Q: How does a small helical binder grip a surface that mixes charged side chains, exposed backbone and a nonpolar patch? The target is shikimate kinase from Micromonosporaceae, and the binder has 64 residues.

Target: MRAFLITGNPGSGKSTLAVHLRQRGVSAVDADDLALWEDASGTPVTPPADVDGAWQLAHRWVWNRARIEAAIAASGNPGGVTFVCGIAVNQHRMLDLFERVFLLTIDADAQDARLALATSPQRTDAVKRQIRDGRAGFQATMLAAGAVPLDATASPASLADTVLAMVDAPRER

Starting binder: MVEEFRKKLEELLNSKLSYDEIKKRMEELYDEEVKKNPGDPEIIPEIDNLLFEFMVKLYFRKKQ

This is the structural model for those sequences.
Amino acid sequence: MRAFLITGNPGSGKSTLAVHLRQRGVSAVDADDLALWEDASGTPVTPPADVDGAWQLAHRWVWNRARIEAAIAASGNPGGVTFVCGIAVNQHRMLDLFERVFLLTIDADAQDARLALATSPQRTDAVKRQIRDGRAGFQATMLAAGAVPLDATASPASLADTVLAMVDAPRER
Amino acid sequence: MVEEFRKKLEELLNSKLSYDEIKKRMEELYDEEVKKNPGDPEIIPEIDNLLFEFMVKLYFRKKQ
């Protein structure tokens, strides 16, 4: 089974790209479905019903490795290709699962525009500020290390075609 | 303490050990630092960022 990571800052279009990949018959897993919150000491926690930005800043969004592995194994995708789409504070511990890592790159103006349209209660003003402050560091580190850039301002359909061409995967019809 | 952690990660990244062995040792060092500083709101984010930086470098230099 061949697995690929599509990661990027919030607002970069990871979930939209996953939808377009699935529309082409390709396995694309939303890693948010396989994640959980932890406190700073690594203990799993359930967020309060009225979670606010201060709570989110004090807690860590992490992937469960066994669940990521199980989702990859269960894909059943013809051609044996699965994309895992998401971001988490511990994703670097699971890079060994992936043949290639794609980074959806987004500039400050595009990210700000997409965050301004977000109405999710989890994206308070404080969370949006933290996202803006961290954006350049995450992208710069990933690009300098060698992640494959995908311009997040391109159409999702074009991005899906590009990614599929890069993985040499049979496209589903 | 964070400075010493960074130096140990640098030594591992530059070693001749395999990807799997370096990854394992970096994770062990990180886990020990978390145990020394449980729930510390300043230290934990710093060691998280350091582990991220070095494991991403490790992946692209030795795995891919």

A: It has to pair up the polar groups it takes out of water and cover the nonpolar ones closely. At the start, binder helix 2 faces target R93 and D96, while helix 3 runs from target R60 past H92 and M142 to V101. Every structure and effect described here comes from a predictive model, with nothing measured.

Q: What does E27→D do in binder helix 2?

A: Computed binding goes up, and this becomes the best design so far. Aspartate keeps the salt bridge to target R93 but gives up packing against it. Binder Y30 now packs on that arginine, and M55 stops doing so. The shorter acid may hold the charge pair with less flexibility while leaving room for the tyrosine.

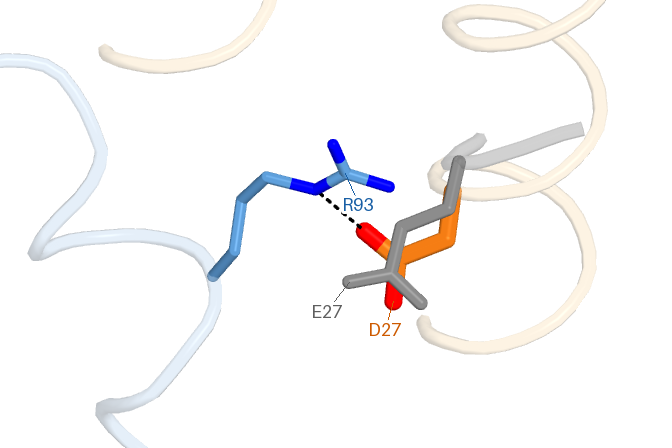
E27→D beside target R93, with the old side chain gray, the new one orange and target residues blue. Throughout, dashed lines are the polar contacts of just the one model drawn; only those that persist from model to model count as bonds in the text.

Q: With D27 in place, what about Y30→H?

A: It lowers computed binding, so Y30 stays. Tyrosine hydrogen-bonds to target R60 and lies against R93, whereas histidine loses the bond and only grazes R93. Despite some new contacts elsewhere, the salt bridges from binder D31 to R93 and D48 to R60 also disappear. The smaller ring probably cannot span both arginines.

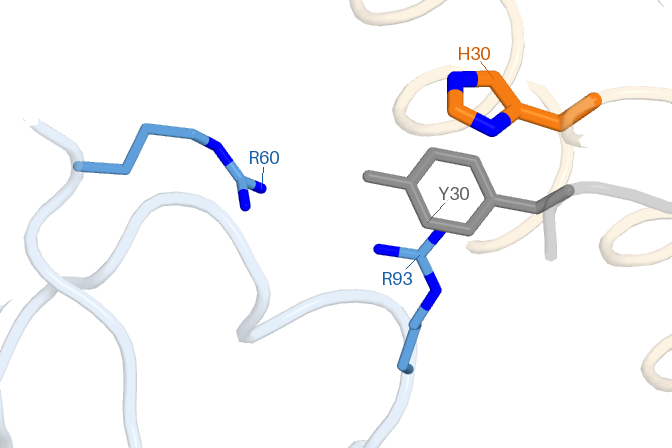
Y30→H with target R60 and R93.

Q: And D48→I + F60→P in helix 3?

A: Computed binding falls steeply, and the pair is rejected. Binder D48 forms a salt bridge with target R60 and touches V89, while binder F60 covers target V101, A145, G146 and A147. The variant has no reliable placement, so its contacts are unknown. Isoleucine cannot pair with a charge and proline disrupts helices, so either could be responsible.

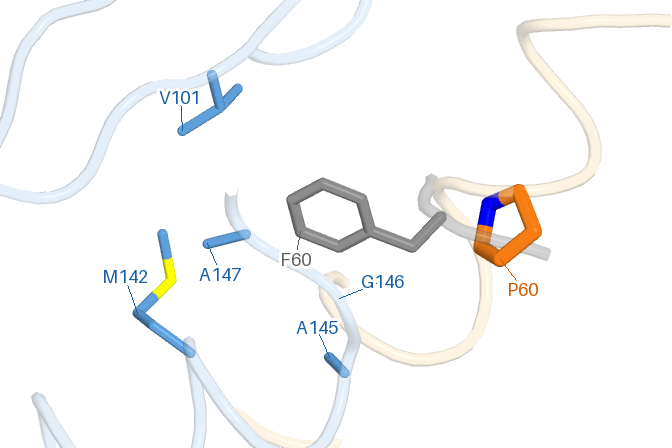
F60→P, laid onto the earlier design's pose, with target V101, M142, A145, G146 and A147.

Q: How does L51→H fare?

A: Computed binding stays about level, and leucine is retained. Both side chains in this helix 3 position pack against target H92 and R93, and histidine adds a hydrogen bond to H92. That bond may only repay the cost of taking a polar ring out of water.

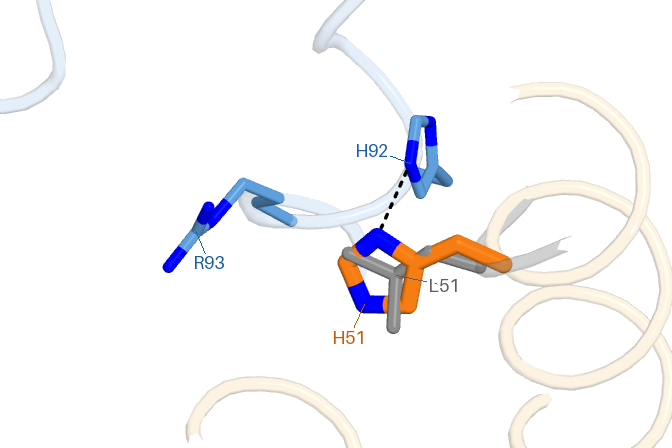
L51→H with target H92 and R93.

Q: What comes of D27→W + P38→A?

A: A large drop in computed binding, so neither is kept. Tryptophan replaces the salt bridge to target R93 with packing on H92 and R93. Binder K23 loses its hydrogen bond to the R93 backbone and its packing on target D96, and Y30 loses its bond to target R60. In the binder loop, alanine gives up proline's faint touch on target S41. The losses around position 27 look more serious, but this pair cannot separate the two.

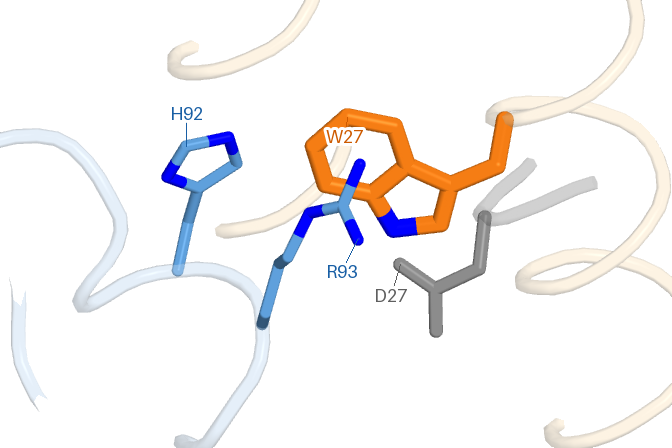
D27→W with target H92 and R93.

Q: What about K23→R + Y59→R?

A: Computed binding goes down sharply, and both are discarded. In helix 2, R23 keeps the salt bridge to target D96 and still sits near the like charge of R65, but loses the bond to the R93 backbone. In helix 3, R59 still reaches target L95 and the backbone of F98 and E99, but lacks tyrosine's packing on V101. Binder Y30 also lets go of target R60. Keeping a charge or backbone bonds seems insufficient, though the blame cannot be divided.

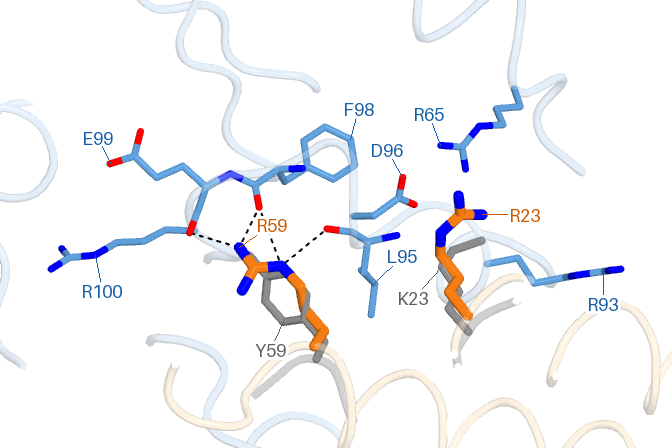
K23→R and Y59→R with target R65, R93, L95, D96, F98, E99 and R100.

Q: And D27→W by itself?

A: Computed binding again drops a long way, so D27 remains. The same salt bridge and the same K23 and Y30 contacts vanish, showing that tryptophan does this without P38→A. A bulky neutral ring apparently cannot replace an acid beside target R93, and may crowd its neighbors.

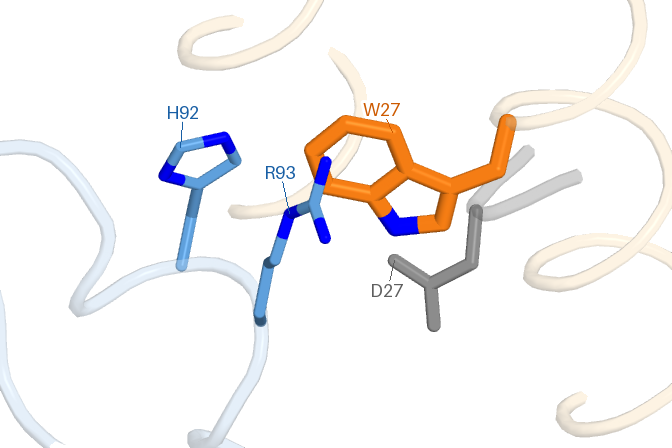
The single substitution D27→W with target H92 and R93.

Q: What happens with P45→R + N49→Q in helix 3?

A: The pair raises computed binding and is carried forward. Neither original residue has a lasting target contact. R45 packs on target L57 and hydrogen-bonds to its backbone, while Q49 still makes no steady contact. Binder P41 also settles against target A40 and A58. The new reach and the removal of a helical proline are plausible causes, but neither substitution is tested alone.

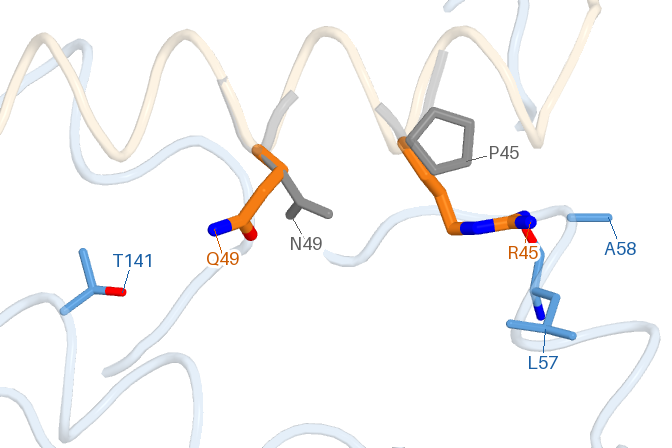
P45→R and N49→Q with target L57, A58 and T141.

Q: On that background, D48→Q + F52→Q?

A: Computed binding is much lower, and the pair is dropped. Q48 touches target V89 and hydrogen-bonds to R60, but cannot form the salt bridge. Binder F52 packs on target H92, F138, T141 and M142, and glutamine keeps only the first two. Weaker charge pairing and poorer nonpolar cover may both contribute.

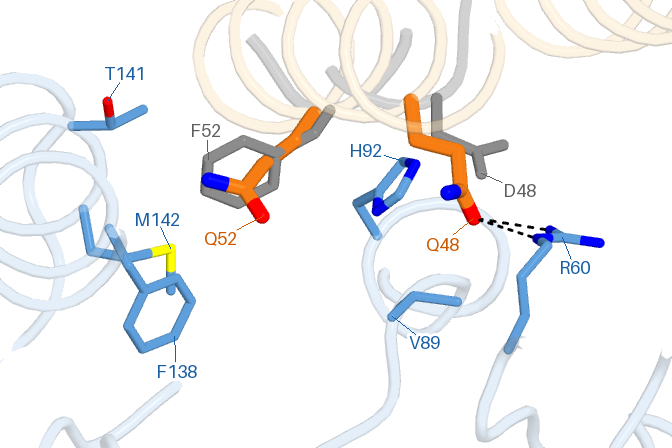
D48→Q and F52→Q with target R60, V89, H92, F138, T141 and M142.

Q: How about R61→E + K63→R, near the end of helix 3?

A: Up goes computed binding, making this the best design so far. Lysine only brushes target F98 and E99, whereas R63 hydrogen-bonds to the backbone of D96 and F98. Arginine's several donors suit exposed carbonyls. Position 61 has no steady contact either way, though its charge reversal could still matter. Binder V56 loses its packing on target A145.

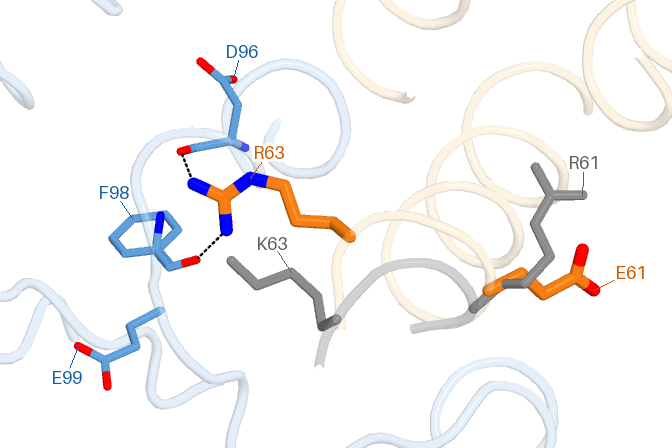
R61→E and K63→R with target D96, F98 and E99.

Q: What does F52→M + F60→L give?

A: A steep decline in computed binding, so both phenylalanines stay. M52 touches the same target residues as F52. L60 keeps target A145 and G146 but loses V101 and A147. Binder V56 and Y59 gain packing, while R63 loses its bond to the target D96 backbone. Nonpolar character alone seems inadequate, and a broad, rigid ring probably matters at one or both positions.

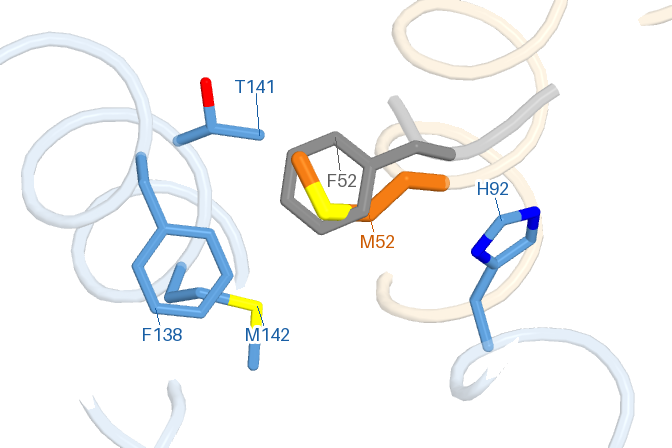
F52→M with target H92, F138, T141 and M142.

Q: And M1→G + R45→Q?

A: Computed binding hardly moves, and the variant is not adopted. The binder's first residue has no steady target contact in either form. Glutamine keeps arginine's hydrogen bond to the target L57 backbone, suggesting that a donor can serve here without a positive charge.

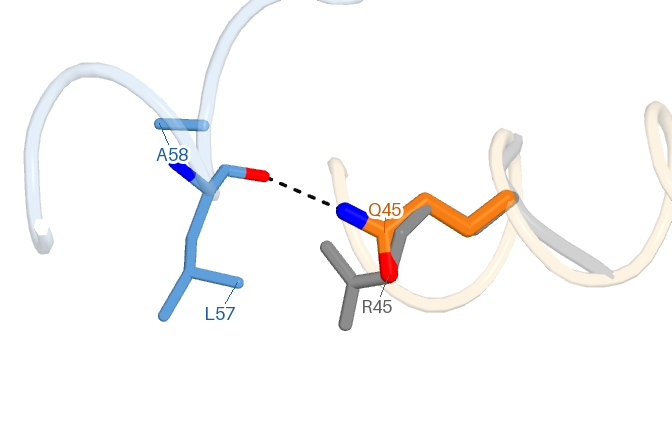
R45→Q with target L57 and A58.

Q: What is the effect of D27→Q?

A: Computed binding goes down, leaving D27 in place. Glutamine packs on target R93 and hydrogen-bonds to it, but the salt bridge is gone, as is binder K23's bond to the R93 backbone. Taken with glutamate and tryptophan, this suggests a preference for both negative charge and a short side chain.

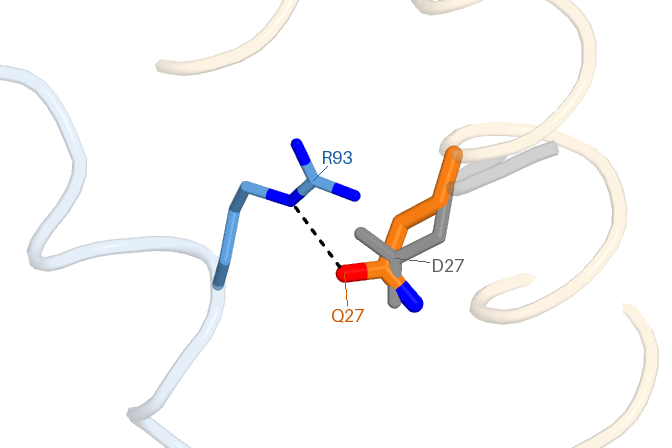
D27→Q with target R93.

Q: What about P38→S in the binder loop?

A: There is no real change in computed binding, so proline stays. Serine turns a glancing contact with target S41 into a hydrogen bond, and binder G39 gains a backbone bond with target A40. At the edge of the interface, such bonds may be worth little more than bonds to water.

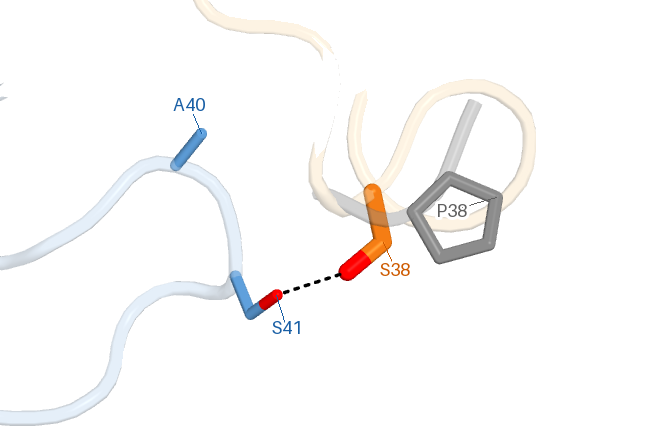
P38→S with target A40 and S41.

Q: How does Y59→H do?

A: It brings computed binding down and is not kept. Histidine still packs on target L95, but loses V101 and the hydrogen bonds to the F98 and E99 backbone. Tyrosine seems to fit because it combines a ring for packing with a far-reaching hydroxyl. The earlier arginine also missed V101.

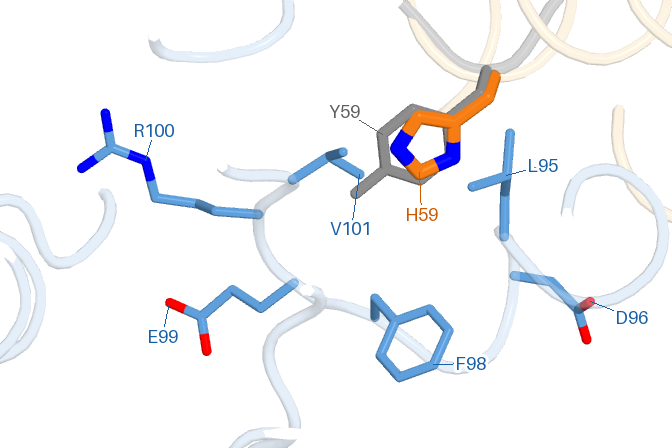
Y59→H with target L95, D96, F98, E99, R100 and V101.

Q: And R45→V + D48→V?

A: Computed binding drops heavily, and the pair is rejected. V45 loses the bond to the target L57 backbone. V48 still touches target V89 but cannot pair with R60. Binder Y30, P41 and R63 each lose a contact too. Valine offers no polar side-chain group and is a modest helix former, so either position could contribute.

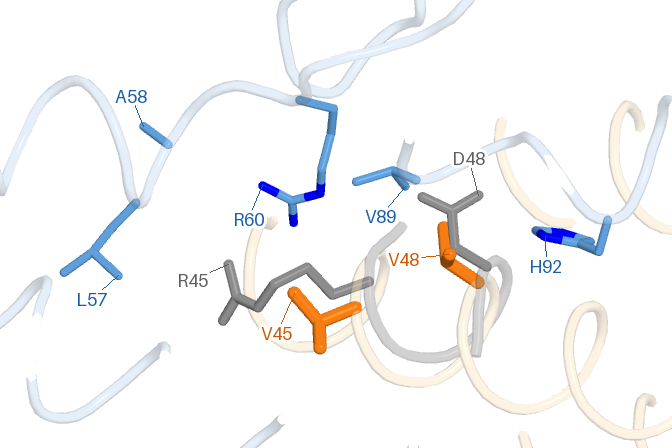
R45→V and D48→V with target L57, A58, R60, V89 and H92.

Q: Which design is best overall?

A: The one carrying E27→D + P45→R + N49→Q + R61→E + K63→R. Its computed binding is far above the start, and its interface is predicted with confidence.

Final binder: MVEEFRKKLEELLNSKLSYDEIKKRMDELYDEEVKKNPGDPEIIREIDQLLFEFMVKLYFEKRQ

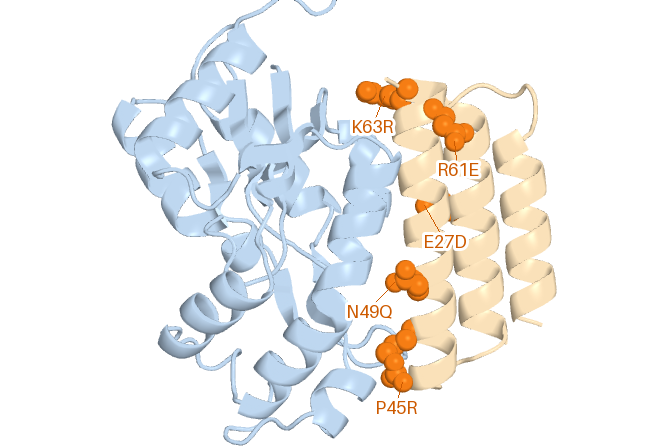
The final complex, with the target pale blue, the binder pale orange and side chains that differ from the start as orange spheres.

Q: So what does this target want from a binder?

A: The predictions favor acids facing its arginines: a short one at binder position 27, alongside D31, for target R93, and D48 for target R60. Binder Y30 spans both arginines, and K23 pairs with target D96.

They favor aromatic side chains on helix 3, with F52 against target F138 and M142, Y59 against L95 and V101, and F60 over V101 and A145 to A147. Donors at binder positions 45 and 63 suit the exposed target backbone, with arginine or glutamine serving at 45 and arginine at 63. The evidence for positions 23, 45, 48, 52, 60 and 63 comes only from paired substitutions, and D31 is never varied.

The predictions argue against neutralizing the acids at 27 and 48, adding bulk at 27, shrinking the aromatic residues or putting proline at 60. Extra hydrogen bonds from positions 38 and 51 bring no clear computed gain.